# Substitutions in a nanobody designed against a glutaredoxin domain-containing protein

Our target is a glutaredoxin domain-containing protein, or one domain of it: MEGVVGIKLFGHKDCHKTKIYQSYLKEKGIEFDFLDVHEDDAAADELRSLYTTGKLNFPTILVGTKKLRNPKFKDLDKWLEASIK

Our starting binder is a nanobody: EVQLLESGGGEVQPGGSLRLSCAASGFTLRLYAMSWYRQAPGKQREWVSTINFLGRTRYAESVKGRFTISRDNAKNTLYLQMSSLRAEDTAVYYCAKTGVIGGRWSPDVSSVDYWGQGTLVTVKP

Modelled complex:
Amino acid sequence: MEGVVGIKLFGHKDCHKTKIYQSYLKEKGIEFDFLDVHEDDAAADELRSLYTTGKLNFPTILVGTKKLRNPKFKDLDKWLEASIK
Amino acid sequence: EVQLLESGGGEVQPGGSLRLSCAASGFTLRLYAMSWYRQAPGKQREWVSTINFLGRTRYAESVKGRFTISRDNAKNTLYLQMSSLRAEDTAVYYCAKTGVIGGRWSPDVSSVDYWGQGTLVTVKP
């Protein structure tokens, strides 16, 4: 499929905000990769690389190249809709 | 409370067309994944088509090119336009509010949060 933007959710399985975003994306029918930064060192390294500070800022949602730190739902929807190709 | 009400079923000749409707209440249909399923007599309920929040559509191989899923956000209504109908399309058609499983789309009925009551489509022999 051309033009499909990948969705990544960086978080931790026991994080309340991570669970909220997982449920939110699920009910919208949005496919995503869940990357647990506590359980997977490569995921943690990838997340650190998205921030100039190198901090492990989670939850973070990556919509294609757009980095959203702990977004409000209407902002998340806006970027999801903008990702349509 | 969530309610899904299907309509538009009926009898049709092979090669004919029908448009099914599903009026949704209790939620804003456009914001969620919505699907059509069907169940032929003596068979398990099978997935037909899905449209998600972003408007991406998916179709079962048996209906690709013949069926089109769509929605009318102003009427909070889901549609299934069926054309080139065949005897094998005879079934009760169900509207469903669905989601992904484990971050991946799935045709499995376990993905369904709410079912409609169904509308019968009969394609005459």

Nothing here rests on measurement: the structures and the outcomes are all predictions. Residues are numbered sequentially along each chain, rather than by an antibody scheme.

The site on the target has two parts. One runs from a helix ending in Lys26, Glu27 and Lys28, through a loop of Gly29, Ile30, Glu31 and Phe32, to Asp33 on a strand. The other is a helical surface made of Asp77, Leu80, Glu81 and Ile84.

All three CDR loops of the nanobody hydrogen-bond to the backbone of the first part, while Arg30 in CDR1 and Phe53 and Leu54 in CDR2 reach the second. Each mutant is made from the best design so far, the incumbent, and compared with it.

1. We begin with R30T/F53D, which is predicted to be severely damaging. In the starting binder, Arg30 forms a salt bridge with target Glu81, and Phe53 lies against target Lys28, Ile30, Asp77, Leu80 and Glu81. The mutant cannot be placed reliably. Threonine cannot keep the bridge, and aspartate would bring negative charge to a partly hydrophobic, partly acidic patch, so either could be responsible.

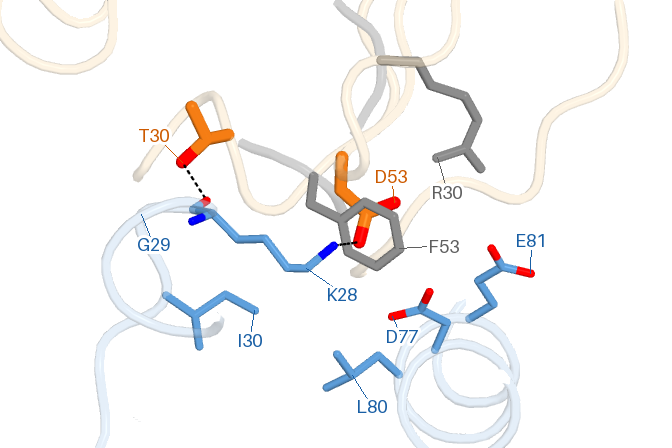
R30T/F53D near target Lys28, Ile30 and Glu81, with old side chains gray, new ones orange and target residues blue. Each close-up shows one of several predicted models, with close polar atoms joined by dashes; the description keeps to bonds found in a majority of the models.

2. Y32W/L54T is a poorer predicted binder, with no dependable model of the complex. Binder Tyr32 rests against target Glu27, and Leu54 against target Ile30, Leu80, Glu81 and Ile84. A small polar threonine probably covers that largely hydrophobic surface less well, although the bulkier tryptophan may share the blame.

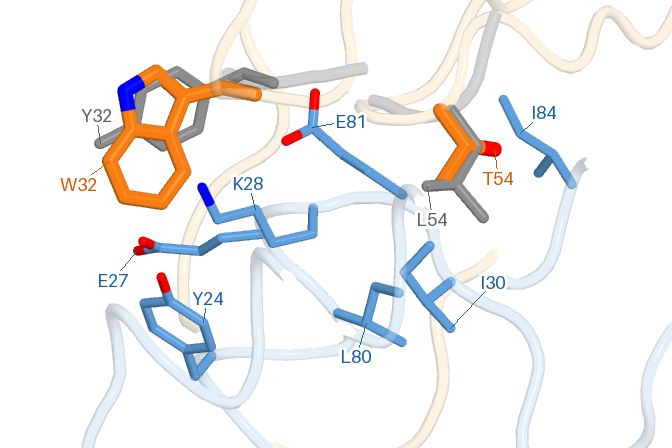
Y32W/L54T with target Glu27, Ile30, Leu80 and Ile84.

3. Y32V/V100L comes out ahead in the prediction and becomes the incumbent. Binder Val32 still touches target Glu27. In CDR3, Leu100 keeps valine's backbone hydrogen bond to target Lys26 and extends its packing from Lys26 and Gly29 to Glu31 and Phe32. Binder Lys97 also gains a salt bridge with target Glu27. Leucine's longer reach is a plausible explanation, but we cannot divide the credit between the substitutions.

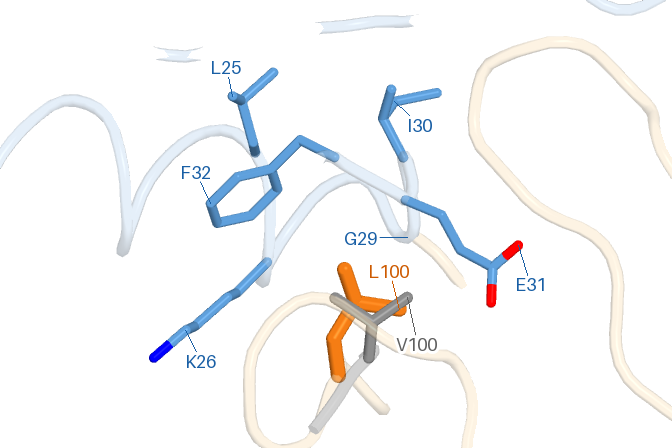
V100L beside target Lys26, Gly29, Glu31 and Phe32.

4. F53I is predicted to bind far more weakly. The binder's phenylalanine spans both parts of the site, from target Lys28 to Glu81, and with isoleucine no convincing arrangement emerges. Because this substitution comes alone, we can infer that being hydrophobic is not enough here: the broad, flat ring seems to matter.

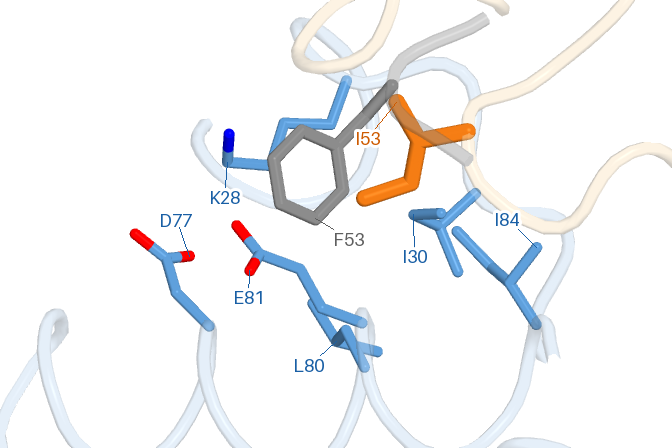
F53I among target Lys28, Ile30, Asp77, Leu80 and Glu81.

5. L100I/G103L comes out behind in the prediction. Binder Ile100 only grazes target Lys26, and Leu103 loses the backbone hydrogen bond that glycine makes with target Phe32. Binder Arg104 loses its own bond to that residue, and Phe53 loses contact with target Asp77 and Glu81. Branching near the backbone at 100, or added bulk at 103, may keep CDR3 from settling against the target.

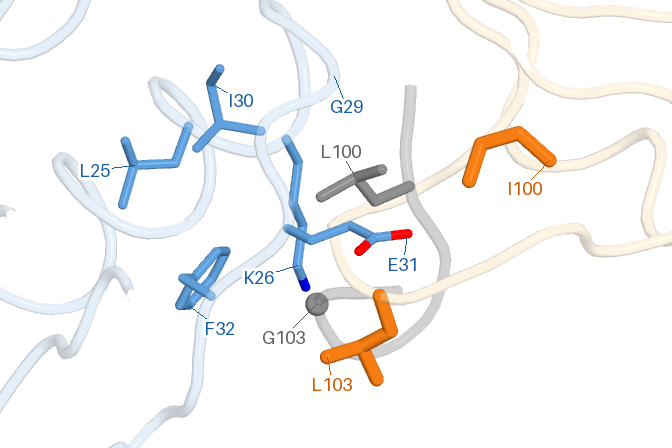
L100I/G103L alongside target Lys26, Glu31 and Phe32.

6. A33L, in CDR1, is predicted to be advantageous, and we carry it forward. Binder Leu33 retains alanine's backbone hydrogen bond to target Glu27 and adds packing against target Gly29. Glycine leaves its backbone exposed, and a longer side chain can cover it. That gain apparently outweighs a lost contact between binder Leu100 and target Phe32.

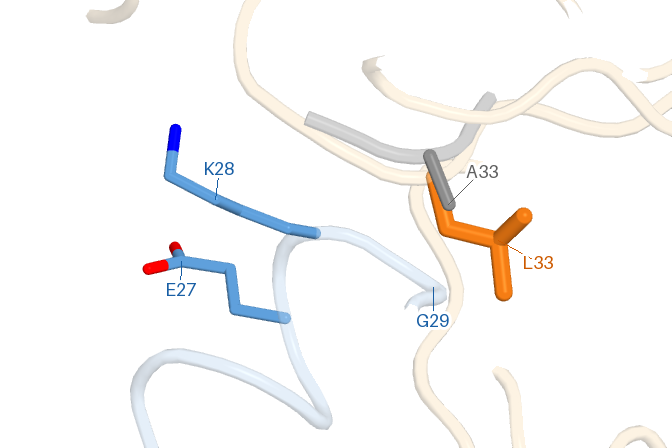
A33L next to target Glu27, Lys28 and Gly29.

7. V32E makes a much poorer predicted binder. The incumbent's Val32 sits against target Glu27, whereas the mutant's position on the target is uncertain. The likely reason is electrostatic: glutamate would put one carboxylate beside another, just where binder Lys97 makes its salt bridge.

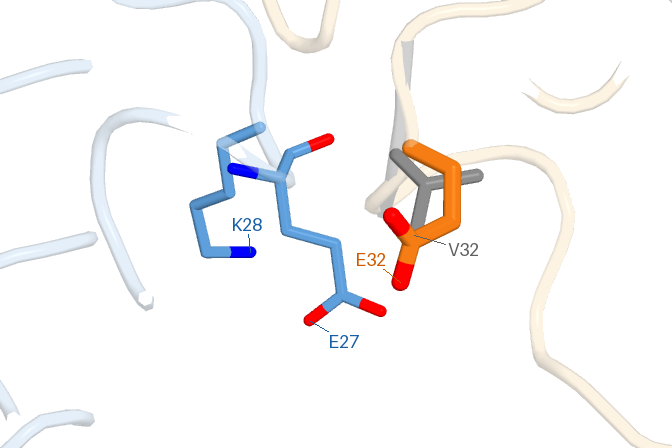
V32E laid onto the incumbent's pose, with target Glu27 and Lys28.

8. N52G/G102R falls far behind in the prediction and yields no trustworthy complex. Binder Asn52 both touches target Gly29 and hydrogen-bonds to its backbone, and glycine has no side chain for those jobs. Binder Gly102 lies at the edge of contact with target Lys26, where arginine would add bulk and a like charge. Both could contribute.

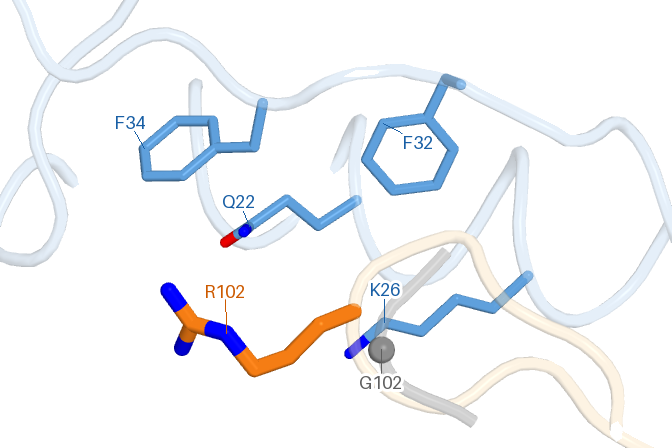
G102R superimposed on the incumbent's pose, near target Gln22, Lys26 and Phe32.

9. For F53P/G99R, the predicted damage is again large, and the binding geometry is unresolved. Proline removes the binder's aromatic ring and its backbone NH, which may disrupt the hydrogen bond to target Lys28. Binder Gly99 only brushes target Lys26, but an arginine there could crowd or repel that lysine.

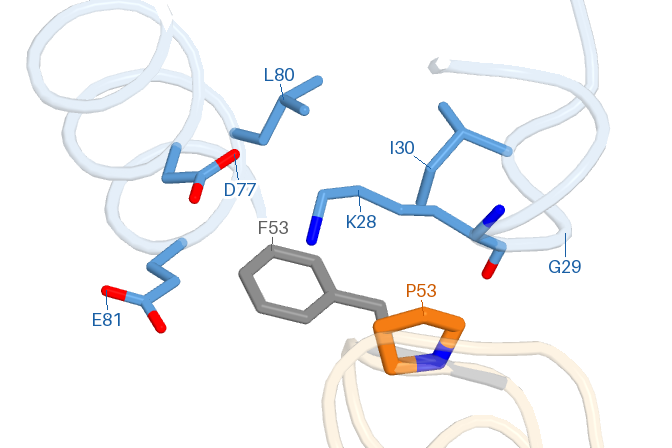
F53P placed on the incumbent's pose, with target Lys28, Ile30, Asp77 and Glu81.

10. V32I is predicted to bind more weakly. Both valine and isoleucine at this binder position lie against target Glu27, so the contacts do not explain the difference. Perhaps space is tight, but what we can say is that even a conservative substitution can cost something.

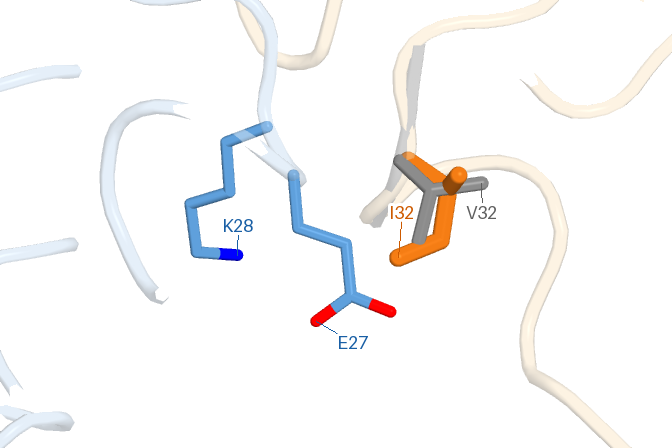
V32I beside target Glu27 and Lys28.

11. G102S/R104T is predicted to be tolerated, with essentially no change, so the incumbent stays. Binder Ser102 makes no lasting contact, where glycine made very little. Thr104 gives up arginine's salt bridge to target Asp33 and its hydrogen bond to the Phe32 backbone, and merely skims target Glu31. Those polar contacts may be worth little overall, as often happens where water competes for them.

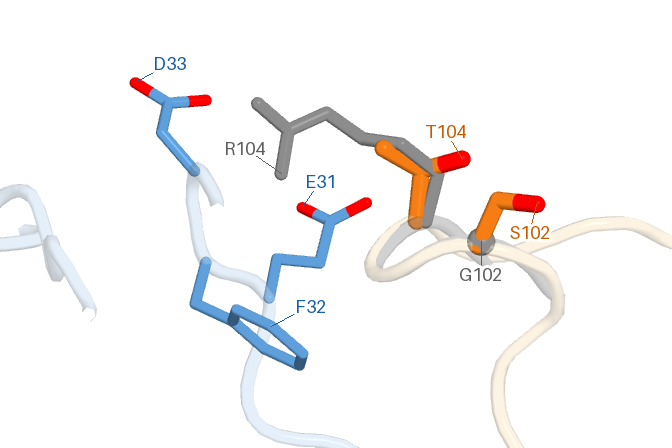
G102S/R104T with target Glu31, Phe32 and Asp33.

12. L33G/L100H is a far poorer predicted binder. Binder Gly33 keeps the backbone bond to target Glu27 but no longer covers Gly29, and His100 holds none of leucine's contacts. The whole nanobody shifts: its Arg30 and Phe53 lose target Glu81, and its Asn52 loses the hydrogen bond to target Gly29. One or both leucines seem to help position the rest of the interface.

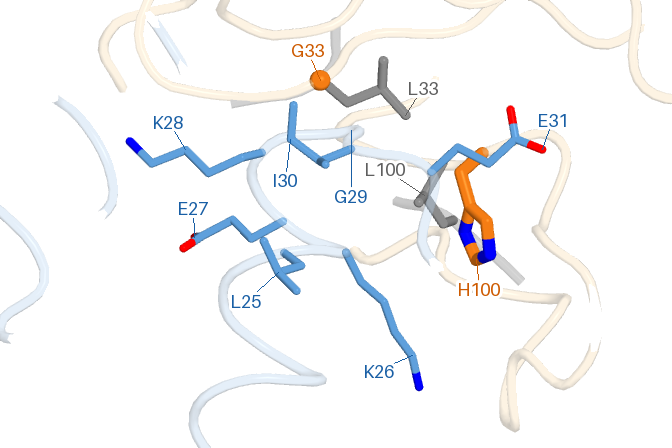
L33G/L100H along target residues Leu25 to Glu31.

13. F53R/R104S is predicted to be strongly damaging, and no clear binding mode remains. The binder gives up both the ring that lies on target Lys28 and Ile30 and the arginine that pairs with target Asp33. Since losing Arg104 is tolerated in mutant 11, suspicion falls on Arg53, even though target Asp77 and Glu81 offer opposite charges nearby.

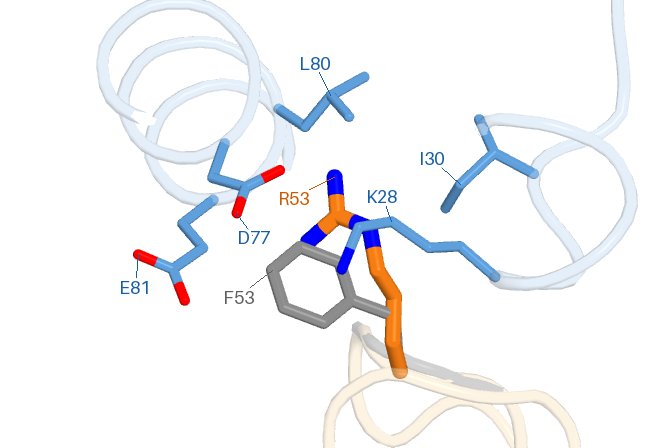
F53R overlaid on the incumbent's pose, among target Lys28, Ile30, Asp77 and Glu81.

14. With L31W, predicted binding is much weaker. Binder Trp31 makes the same backbone hydrogen bond to target Lys28 as leucine does, so the contacts leave this large effect unexplained. The big indole ring may simply be hard to accommodate in this part of CDR1.

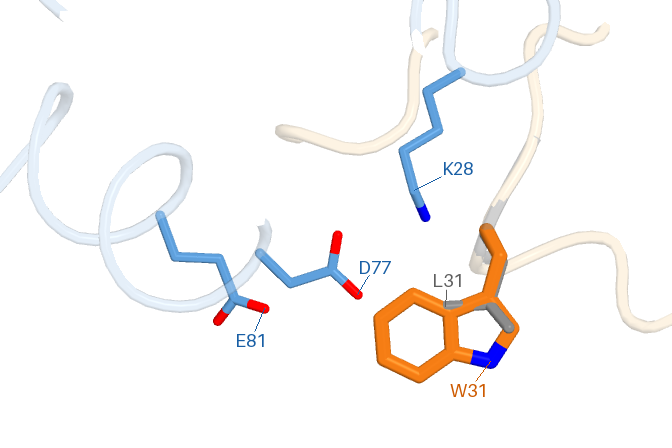
L31W near target Lys28, Asp77 and Glu81.

15. F53E/W105Y comes out far behind in the prediction, without a credible placement on the target. Binder Glu53 would replace aromatic packing with a negative charge near target Asp77 and Glu81. Binder Trp105 bonds to target Glu31 through its backbone, which tyrosine could also do, so position 53 is the likelier cause.

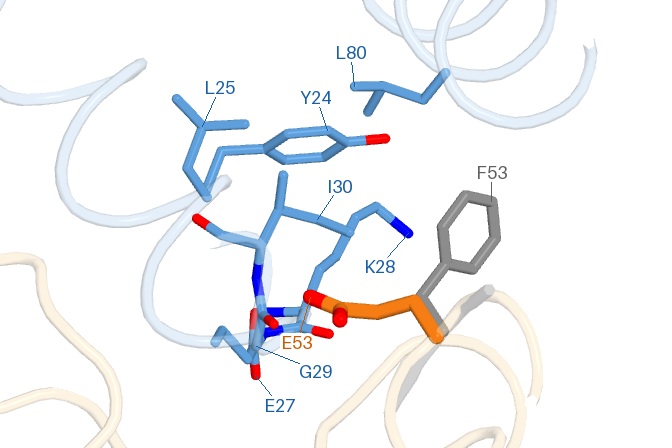
F53E set onto the incumbent's pose, with target Lys28, Ile30 and Leu80.

16. F53R/L100Y is also predicted to bind much more weakly, and its contacts cannot be assigned with confidence. The binder again lacks the Phe53 ring. Its Leu100 fits against target Lys26, Gly29, Ile30 and Glu31, a surface that may not suit a rigid tyrosine, but alongside F53R we cannot judge that separately.

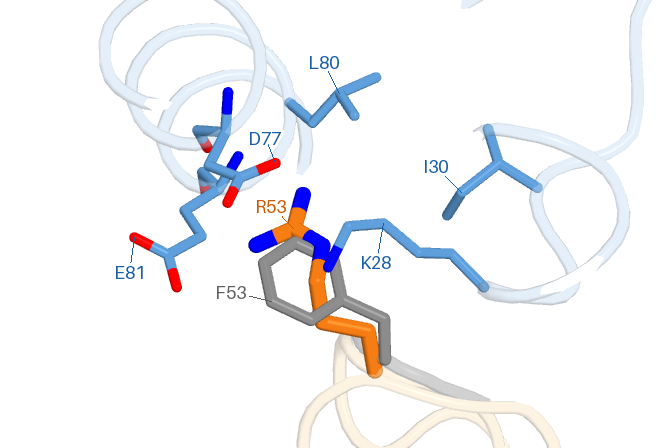
F53R mapped onto the incumbent's pose, beside target Lys28, Ile30, Leu80 and Glu81.

17. L54F/R58K is predicted to be very damaging, leaving the nanobody's orientation in doubt. Binder Leu54 nestles among target Ile30, Leu80, Glu81 and Ile84, where phenylalanine may be too large. Binder Arg58 forms a salt bridge with target Glu31, and lysine keeps the charge but changes the reach and hydrogen-bonding geometry. We cannot tell which matters more.

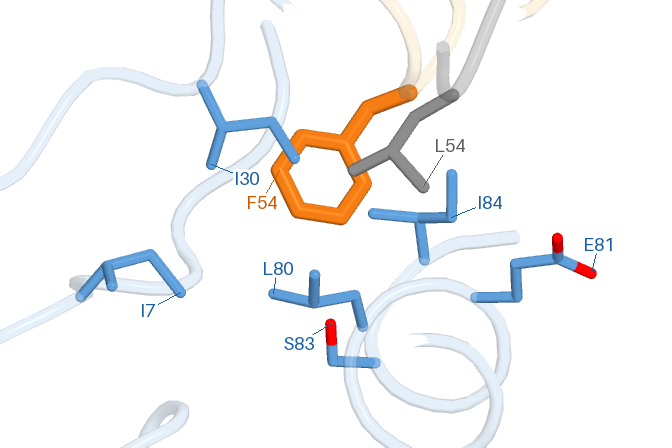
L54F among target Ile30, Leu80, Glu81 and Ile84.

18. L31E/W105F is predicted to bind more tightly, and both substitutions pass into the incumbent. The binder's new Glu31 keeps the backbone hydrogen bond to target Lys28 and adds a salt bridge to it, despite the like charge of target Asp77 nearby. Binder Phe105 preserves the backbone bond to the target's own Glu31. The new charge pair is an appealing explanation, though no mutant isolates it.

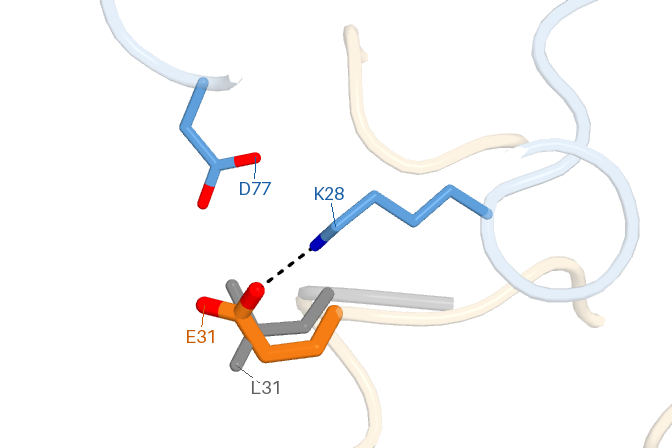
L31E with target Lys28 and Asp77.

19. L33H is a much poorer predicted binder, for which no reliable complex emerges. Binder Leu33 covers target Gly29 while its backbone bonds to target Glu27. A polar, rigid imidazole probably fits this close approach less well than either leucine or the smaller alanine.

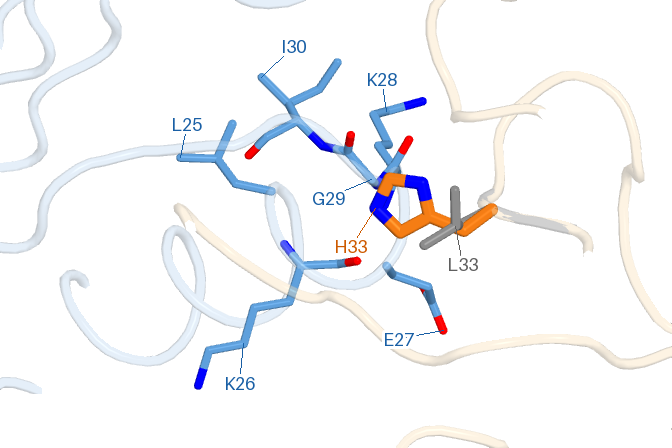
L33H laid onto the incumbent's pose, near target Glu27, Lys28 and Gly29.

The best design overall is therefore mutant 18, which carries L31E/Y32V/A33L/V100L/W105F relative to the start. It is a far better predicted binder than the starting nanobody, although confidence in its modelled interface is only moderate.

Here is its sequence: EVQLLESGGGEVQPGGSLRLSCAASGFTLREVLMSWYRQAPGKQREWVSTINFLGRTRYAESVKGRFTISRDNAKNTLYLQMSSLRAEDTAVYYCAKTGLIGGRFSPDVSSVDYWGQGTLVTVKP

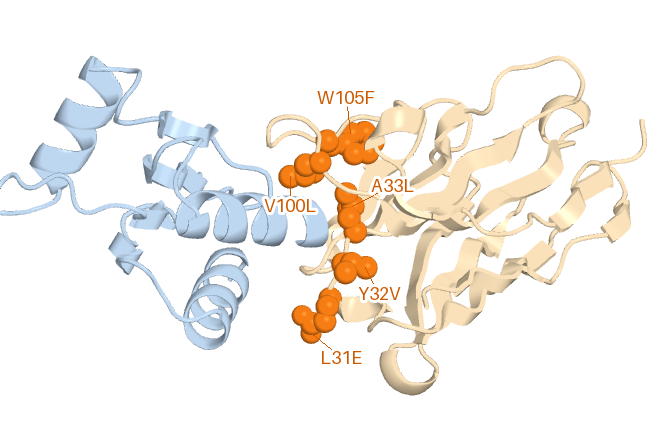
The whole final complex, with the target pale blue, the binder pale orange and the side chains that differ from the start as orange spheres.

So what does this target want? The predictions favor a binder that follows the target's backbone from Lys26 to Phe32, making main-chain hydrogen bonds from binder positions 33, 53, 100 and 103, with well-fitted hydrophobic side chains around them. The clearest preference is for phenylalanine at binder position 53, since every mutant lacking it fares far worse. Leucine is favored at 33, over target Gly29. It also appears best at 54 and 100, though that evidence comes from paired substitutions.

Around this core, the favored binder has a compact valine at 32, keeps Asn52 and Gly103, and matches charges: its Glu31 with target Lys28, its Lys97 with target Glu27, and its Arg58 with target Glu31. Binder Arg104 looks replaceable, and position 105 accepts phenylalanine.

The predictions argue against an acid facing target Glu27, against tryptophan at binder position 31 or histidine at 33, and against trading the Phe53 ring for a charged or aliphatic side chain. They also discourage treating similar residues as interchangeable, because at this site shape appears to matter alongside chemical class.